Researcher: The target is anaphase-promoting complex subunit 7 from Salmonidae, possibly a single domain: MNVIDHVRDMAAAGLHSNVRIMSGLLLTMSNNNPELFSPSQKYQLLVYHADAIFHDKEYRNAACKYNMGTAAEESSQQNF

The starting antibody Fv, numbered sequentially along each chain, is: VH: EVQLQQSGPVLVKPGASVKISCKASGYTIANHAMHWVRQSNGKSLEWIGRIVALFGLISYKHNFKDKASLTVDKSSSTAYMELHSLTSEDSAVYYCARGDFHYWGQGTTLTVSS VL: QAVVTQESALTTSPGETVTLTCRSSTGALNPLTYPNWVQEKPDHLFTGLIAGTSRRLPGVPARFSGSLIGDKAALTITGAQTEDEAIYFCALEYGDITVFGGGTKLTVL

Folding the sequences together gives this model.
């Protein structure tokens, strides 16, 4: 099983923070060494990364609503 | 210094399988893509496939998908291409080349003759 | 399937500037098509010159440069030398596969 299959499986399992970190690292490696990934593979990583950022932010927003005490503490720091 | 050393010439009969090796020195083989390319009649280059062992990524041109199998042995720093069900049309010089095509092996002549 | 087209042959003289081109049947090129240039000298001596449109690979003489010109990838040799007589291949990326052009035989007289 290749690394992009692992990213897909983590995304399907709802592990959005892991997908964000992993796809982000792989995209950075692709930019530094462009021969590691084909254009199709890089496109797949870009899509997984963007989707993970979106879902990760929605998950964090939902968790913030359910933790009213920590929501007050978080609102005193700075916006996400 | 980066070097790619391929196995020697091979003569086989139709229907055989062969395994061509490409030993890499001067860098970590798994951290770069390895391409396989063949040249028939000493003219055109035909891309066969690519392997990035670090990530388990393997890609084949569609007409080689069932013809070639690419592997890397990290411990010996050697890339392999196995060719299956050979015909006379597979007679060519086969090359390994590192990711950006900067470094090439010396070529392996494959002759498939009845 | 995409076809990659190059001039079959070009002739130049020492000191002249010559440009080799590489065109895709699928249309205009861009950096994501990732053009590479490879030189074949006599006795099947292959070496890469340019990767990803314009990146000159280590050890490649400065007279070699890569670019996009119009809808094509281009390899320019500024001040051609007799040892530059060779066959030059371009390679383009389509999805997860690579396609080579037919090669340009450069003669330096």

Where does it sit?

Modeller: On a mostly helical site comprising the target's N-terminus and residues between Leu26 and Leu46. Heavy CDR-H2 covers a hydrophobic patch, CDR-H1 hydrogen-bonds to target Glu35, and the light chain lies along target Pro34, Pro39 and Ser40. All structures, and all verdicts on binding, are computed rather than measured.

Researcher: What does light L32F do in CDR-L1?

Modeller: It is predicted to be tolerated, with essentially no change. Leucine only grazes target Pro39, whereas phenylalanine rests against it, but the closer contact brings no evident benefit. The starting design remains the running best.

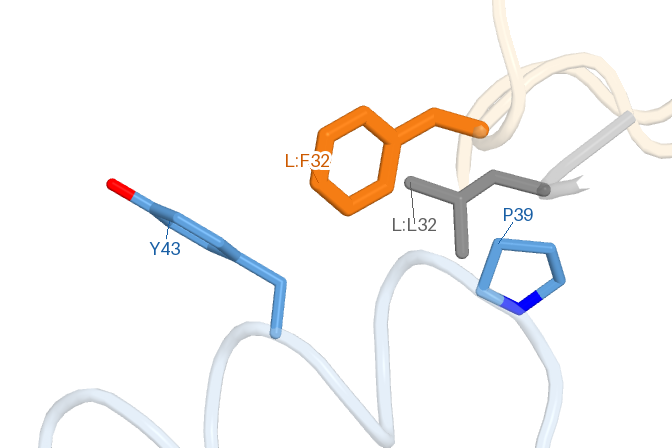
Light L32F near target Pro39 and Tyr43, with the old side chain gray, the new one orange and target residues blue. Dashes in these pictures mark polar contacts in a single prediction; the description keeps to bonds found in a majority of the models.

Researcher: And heavy F55Y, in CDR-H2?

Modeller: That is a large predicted loss. Heavy Phe55 nestles among target Val3, Leu26, Met29, Leu36 and Phe37, and forms a backbone hydrogen bond with Val3. The mutant cannot be placed reliably. Tyrosine's hydroxyl may be too polar or bulky for this greasy patch.

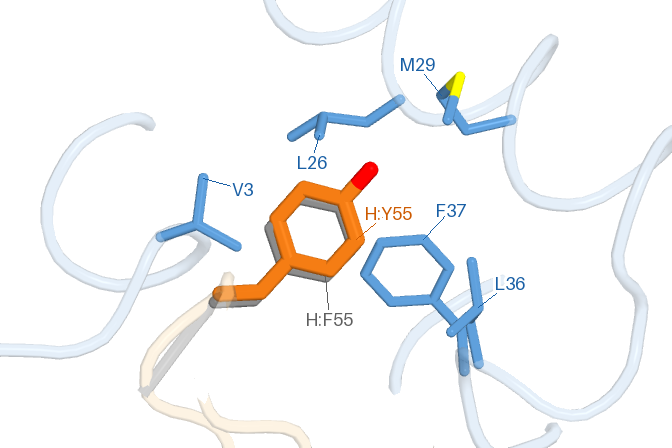
Heavy F55Y with target Val3, Leu26, Met29, Leu36 and Phe37.

Researcher: What about light D96P, in CDR-L3?

Modeller: It comes out far behind in the prediction, with no dependable binding mode. The aspartate only skims target Ser38 and Ser40, but its neighbour, light Gly95, bonds backbone to backbone with Ser40. Proline may distort that stretch.

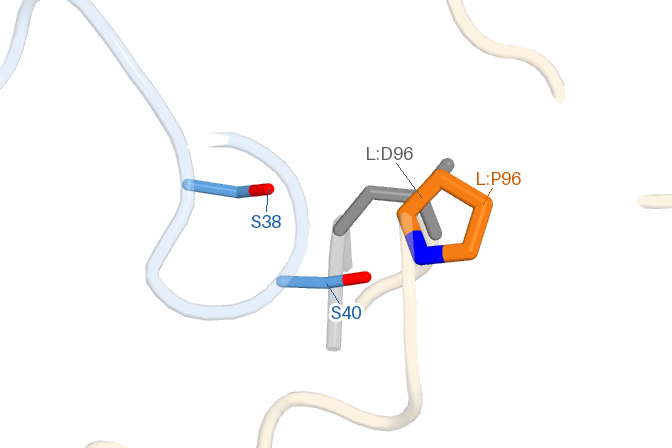
Light D96P beside target Ser38 and Ser40.

Researcher: How does heavy F55G fare?

Modeller: The predicted effect is strongly negative, and placement is uncertain. Glycine could still offer the backbone bond to target Val3, but leaves nothing to fill the hydrophobic patch. With the tyrosine result, this suggests a need for closely fitting nonpolar bulk.

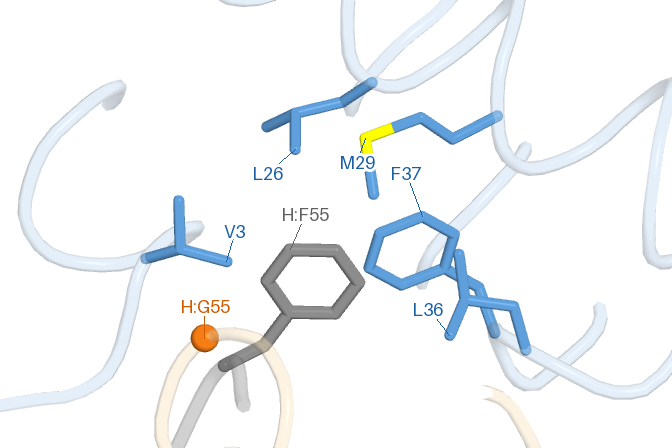
Heavy F55G with target Val3, Leu26, Met29, Leu36 and Phe37.

Researcher: Suppose heavy F55Y joins light G95L and D96S?

Modeller: That mutant is expected to be a much weaker binder, and its docking is unresolved. Leucine might strain the backbone where light Gly95 meets target Ser40. However, F55Y is damaging alone, so the light substitutions cannot be judged separately.

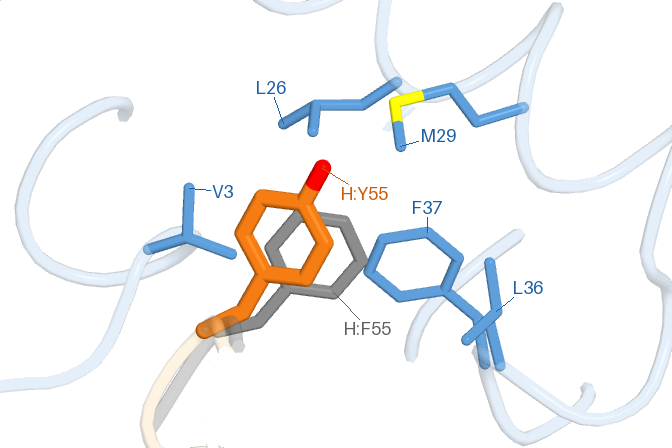
Heavy F55Y, laid onto the earlier pose, near target Val3, Met29 and Phe37.

Researcher: Take heavy A33W, G56N and L57I with light E93V.

Modeller: Together they are predicted to be severely damaging, leaving no trustworthy complex. Beforehand, heavy Ala33's backbone bonds to target Glu35, heavy Gly56 brushes target Asn2, and heavy Leu57 lies against target Asn2, Ile4, Phe37 and Gln41. Light Glu93 contacts target Pro39. Added bulk or altered branching could upset any of these.

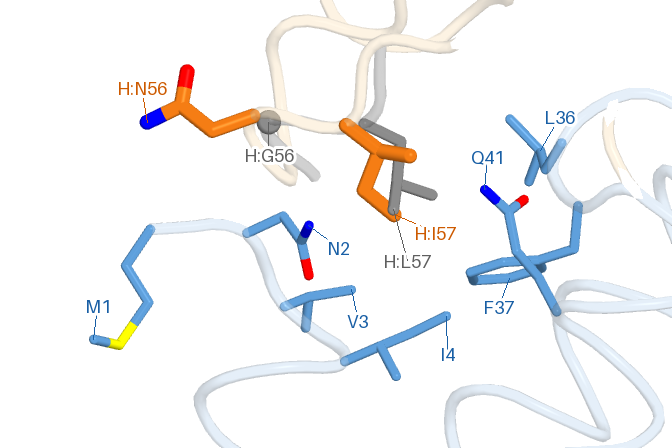
Heavy L57I and G56N, laid onto the earlier pose, near target Asn2, Ile4, Phe37 and Gln41.

Researcher: And heavy F55Y, G56A, G99Y and D100N?

Modeller: The mutant falls far behind in the prediction and has no credible placement. Heavy Gly99 and Asp100, in CDR-H3, only fringe target Glu35, so tyrosine might crowd it. F55Y could account for the loss by itself, though.

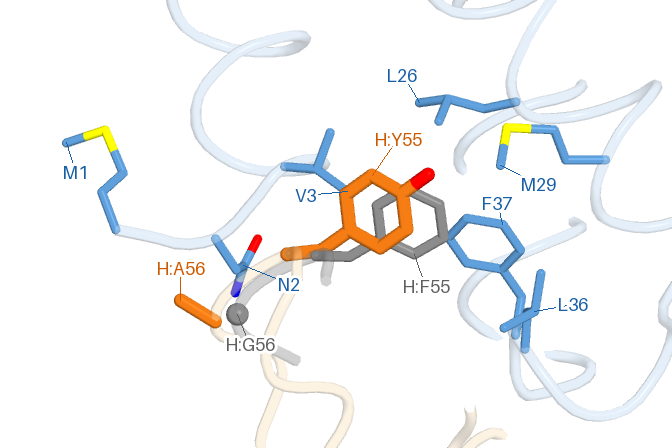
Heavy F55Y and G56A, laid onto the earlier pose, near target Asn2, Val3 and Leu36.

Researcher: What of heavy F55Y, G56L and D100E with light E93L?

Modeller: A steep predicted loss, with the arrangement undetermined. Leucine adds bulk beside target Asn2, glutamate could bring negative charge nearer target Glu35, and the light residue against target Pro39 changes. F55Y again obscures their individual effects.

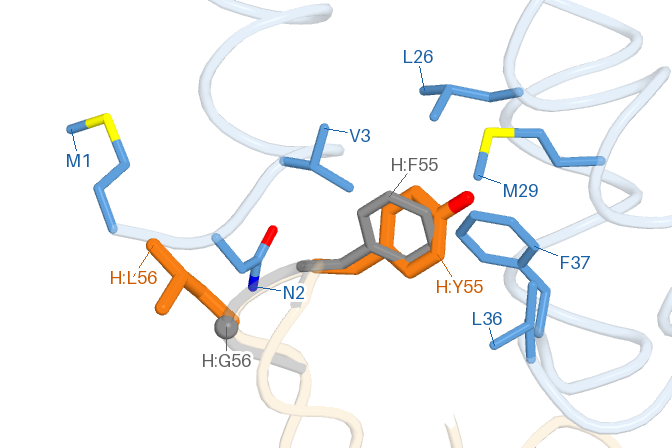
Heavy F55Y and G56L, laid onto the earlier pose, near target Asn2, Val3 and Leu36.

Researcher: How about light I97D, in CDR-L3?

Modeller: It comes out ahead in the prediction and becomes the running best. Neither isoleucine nor aspartate keeps contact with the target, but neighbouring light Asp96 gains a hydrogen bond to target Ser38. The effect is probably indirect, perhaps through the loop's shape.

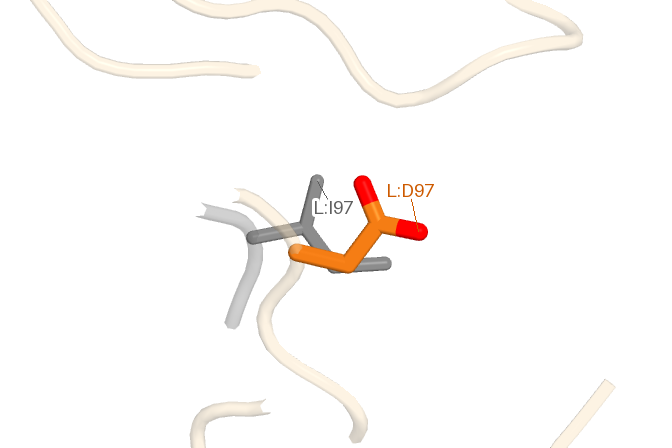
Light I97D, with no target residue close enough to be drawn.

Researcher: On that background, what do light L32P, Y34G, R55F and G95Y do?

Modeller: Their predicted effect is sharply negative, and no convincing complex emerges. In the running best, light Gly95's backbone bonds to target Ser38 and Ser40, where tyrosine may not fit. Light Leu32 has only glancing contact with target Pro39, as do light Tyr34 and Arg55 with target Pro34. No single cause is isolated.

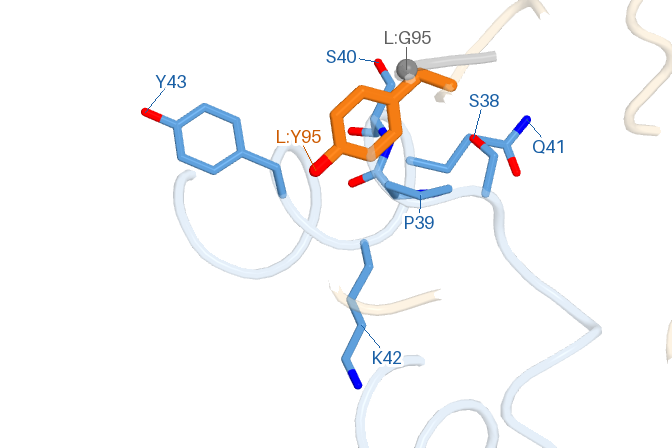
Light G95Y, laid onto the earlier pose, beside target Ser38 through Tyr43.

Researcher: And heavy D100S alone?

Modeller: It is expected to be a weaker binder. The aspartate now sits against target Glu35, while the shorter serine hardly reaches it, and light Glu93 loses its contact with target Pro39. Lost contact apparently outweighs any relief from removing a like charge.

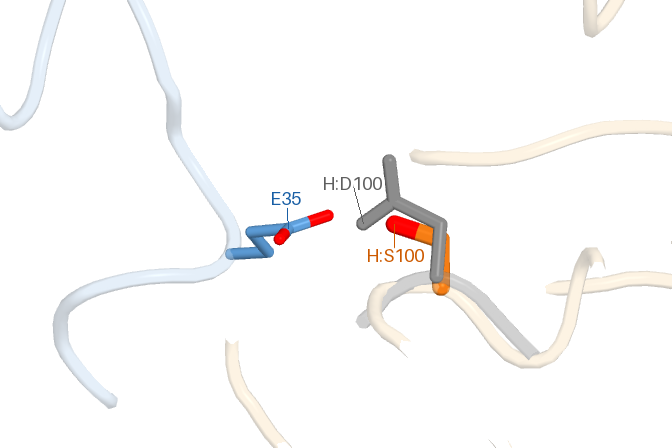
Heavy D100S near target Glu35, with the old binder laid onto the new pose.

Researcher: Consider heavy L57N with light Y34F and G95V.

Modeller: The combination is predicted to be highly damaging, with no reliable pose to inspect. Asparagine puts a polar group where leucine meets target Ile4 and Phe37, and valine may hinder the backbone bonds to target Ser38 and Ser40. Either could matter, and the loss of light Tyr34's hydroxyl cannot be assessed separately.

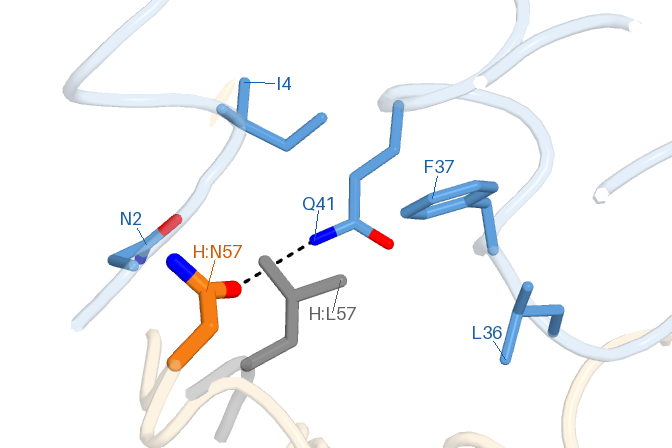
Heavy L57N with target Asn2, Ile4, Leu36, Phe37 and Gln41.

Researcher: What happens with heavy D100S plus light P31I and Y34R?

Modeller: A predicted gain, and all three carry into the running best. Where tyrosine only grazed target Pro34, light Arg34 hydrogen-bonds to the backbone of target Pro34 and Phe37 and lies against Pro39. Arginine's long reach and hydrogen-bond donors suit exposed carbonyls. Light Ile31 meets target Tyr43, which proline did not, and light Leu32 joins it.

Heavy Ser100 stays marginal, and heavy Ala33 loses its bond to target Glu35. Since D100S alone is unfavorable, the light pair probably supplies the gain, although their shares are unknown.

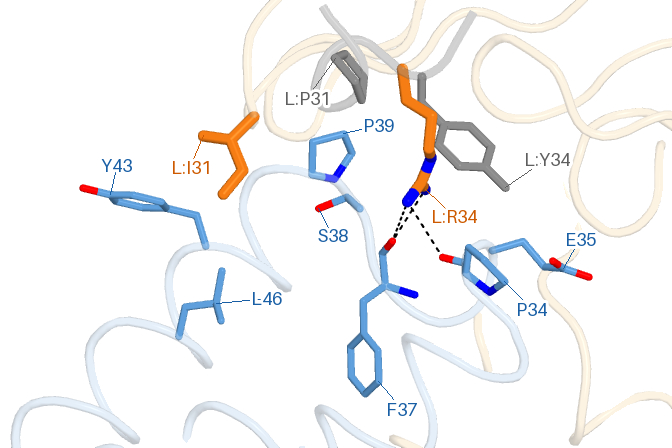
Light Y34R and P31I with target Pro34, Phe37, Pro39 and Tyr43.

Researcher: From there, what about heavy V52T and F55Y with light I31A and R34M?

Modeller: That lands far behind in the prediction, without a believable placement. Threonine adds polarity against target Leu36, alanine offers less surface to target Tyr43, and methionine cannot make arginine's hydrogen bonds. All are plausible costs, but F55Y confounds them.

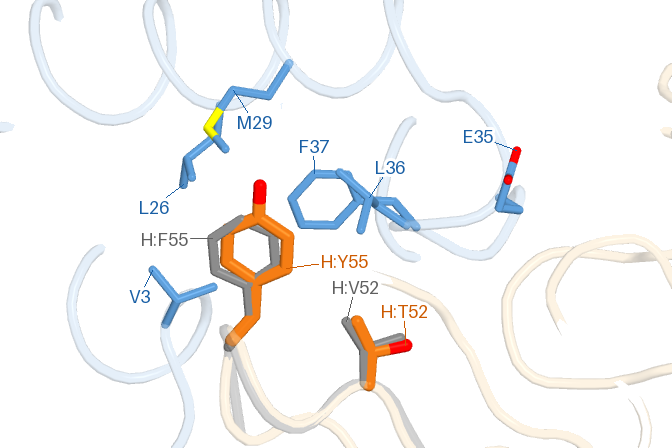
Heavy F55Y and V52T, laid onto the earlier pose, near target Val3, Leu36 and Phe37.

Researcher: And heavy S100E with light I31E and D96L?

Modeller: This mutant is expected to be a far weaker binder, and its pose shifts. Heavy Glu100 presses against target Glu35, bringing like charges together. Light Glu31 makes no lasting contact, and light Leu32 also leaves target Tyr43. Light Leu96 trades the hydrogen bond to target Ser38 for contact with Ser40 and Gln41. Repulsion and lost contacts may both contribute.

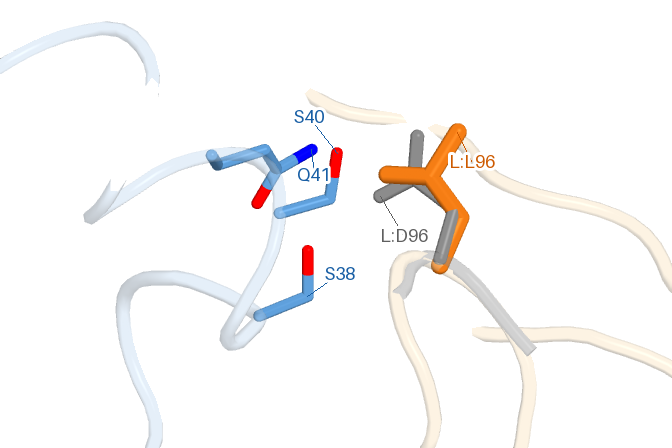
Light D96L with target Ser38, Ser40 and Gln41.

Researcher: What do heavy H32R and H102D do with light L29F and Y94I?

Modeller: They are predicted to be advantageous, and all four enter the running best. At heavy position 32, in CDR-H1, histidine by now only brushes target Asn33 and Glu35, and arginine brushes Asn33 and Leu36. The other positions have no persistent target contact before or after, so the contacts do not explain this gain.

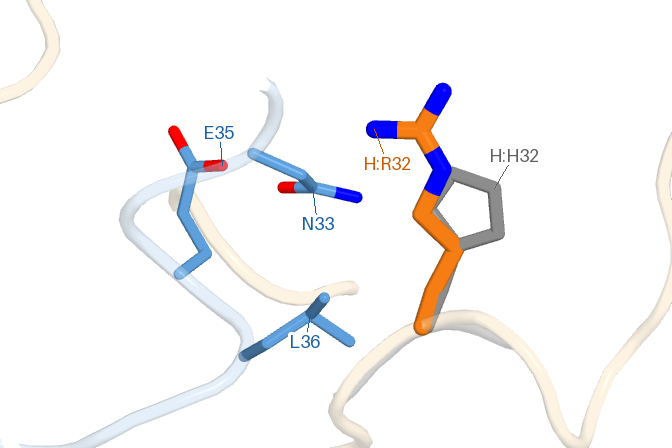
Heavy H32R near target Asn33, Glu35 and Leu36.

Researcher: Which design is best overall?

Modeller: That mutant, which comes out far ahead of the start in the prediction, with a confidently modelled interface. It carries heavy H32R, D100S and H102D, and light L29F, P31I, Y34R, Y94I and I97D.

Its sequence is: VH: EVQLQQSGPVLVKPGASVKISCKASGYTIANRAMHWVRQSNGKSLEWIGRIVALFGLISYKHNFKDKASLTVDKSSSTAYMELHSLTSEDSAVYYCARGSFDYWGQGTTLTVSS VL: QAVVTQESALTTSPGETVTLTCRSSTGAFNILTRPNWVQEKPDHLFTGLIAGTSRRLPGVPARFSGSLIGDKAALTITGAQTEDEAIYFCALEIGDDTVFGGGTKLTVL

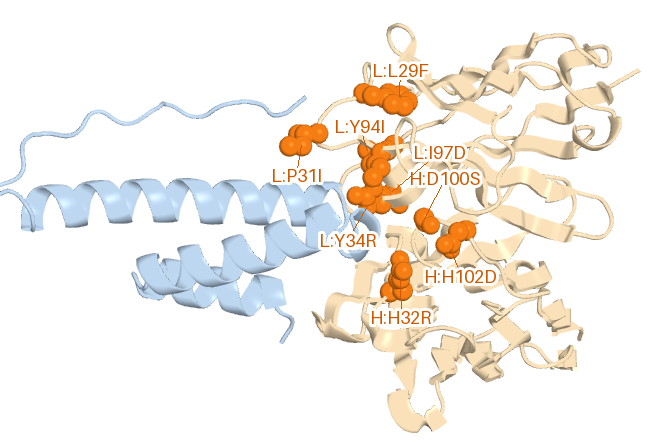
The final complex, with the target pale blue, the binder pale orange and side chains differing from the start as orange spheres.

Researcher: So what does this target want from a binder?

Modeller: The predictions favor phenylalanine at heavy 55, flanked by nonpolar Val52 and Leu57, over the target's hydrophobic patch. Light Ile31 and Leu32 add nonpolar contact with target Tyr43, and light Glu93 rests against target Pro39.

Between those patches, they favor arginines. Light Arg34 bonds to the target backbone, light Arg55 forms a salt bridge with target Glu35, and heavy Arg50 bonds to target Gln41 and Glu35's backbone. In CDR-L3, they favor Gly95 and Asp96 hydrogen-bonding along target Ser38 and Ser40, supported indirectly by Asp97.

They argue against tyrosine or glycine at heavy 55 and proline at light 96. Replacing light Gly95 or putting glutamate at heavy 100 also looks risky, though that evidence comes only from combined substitutions.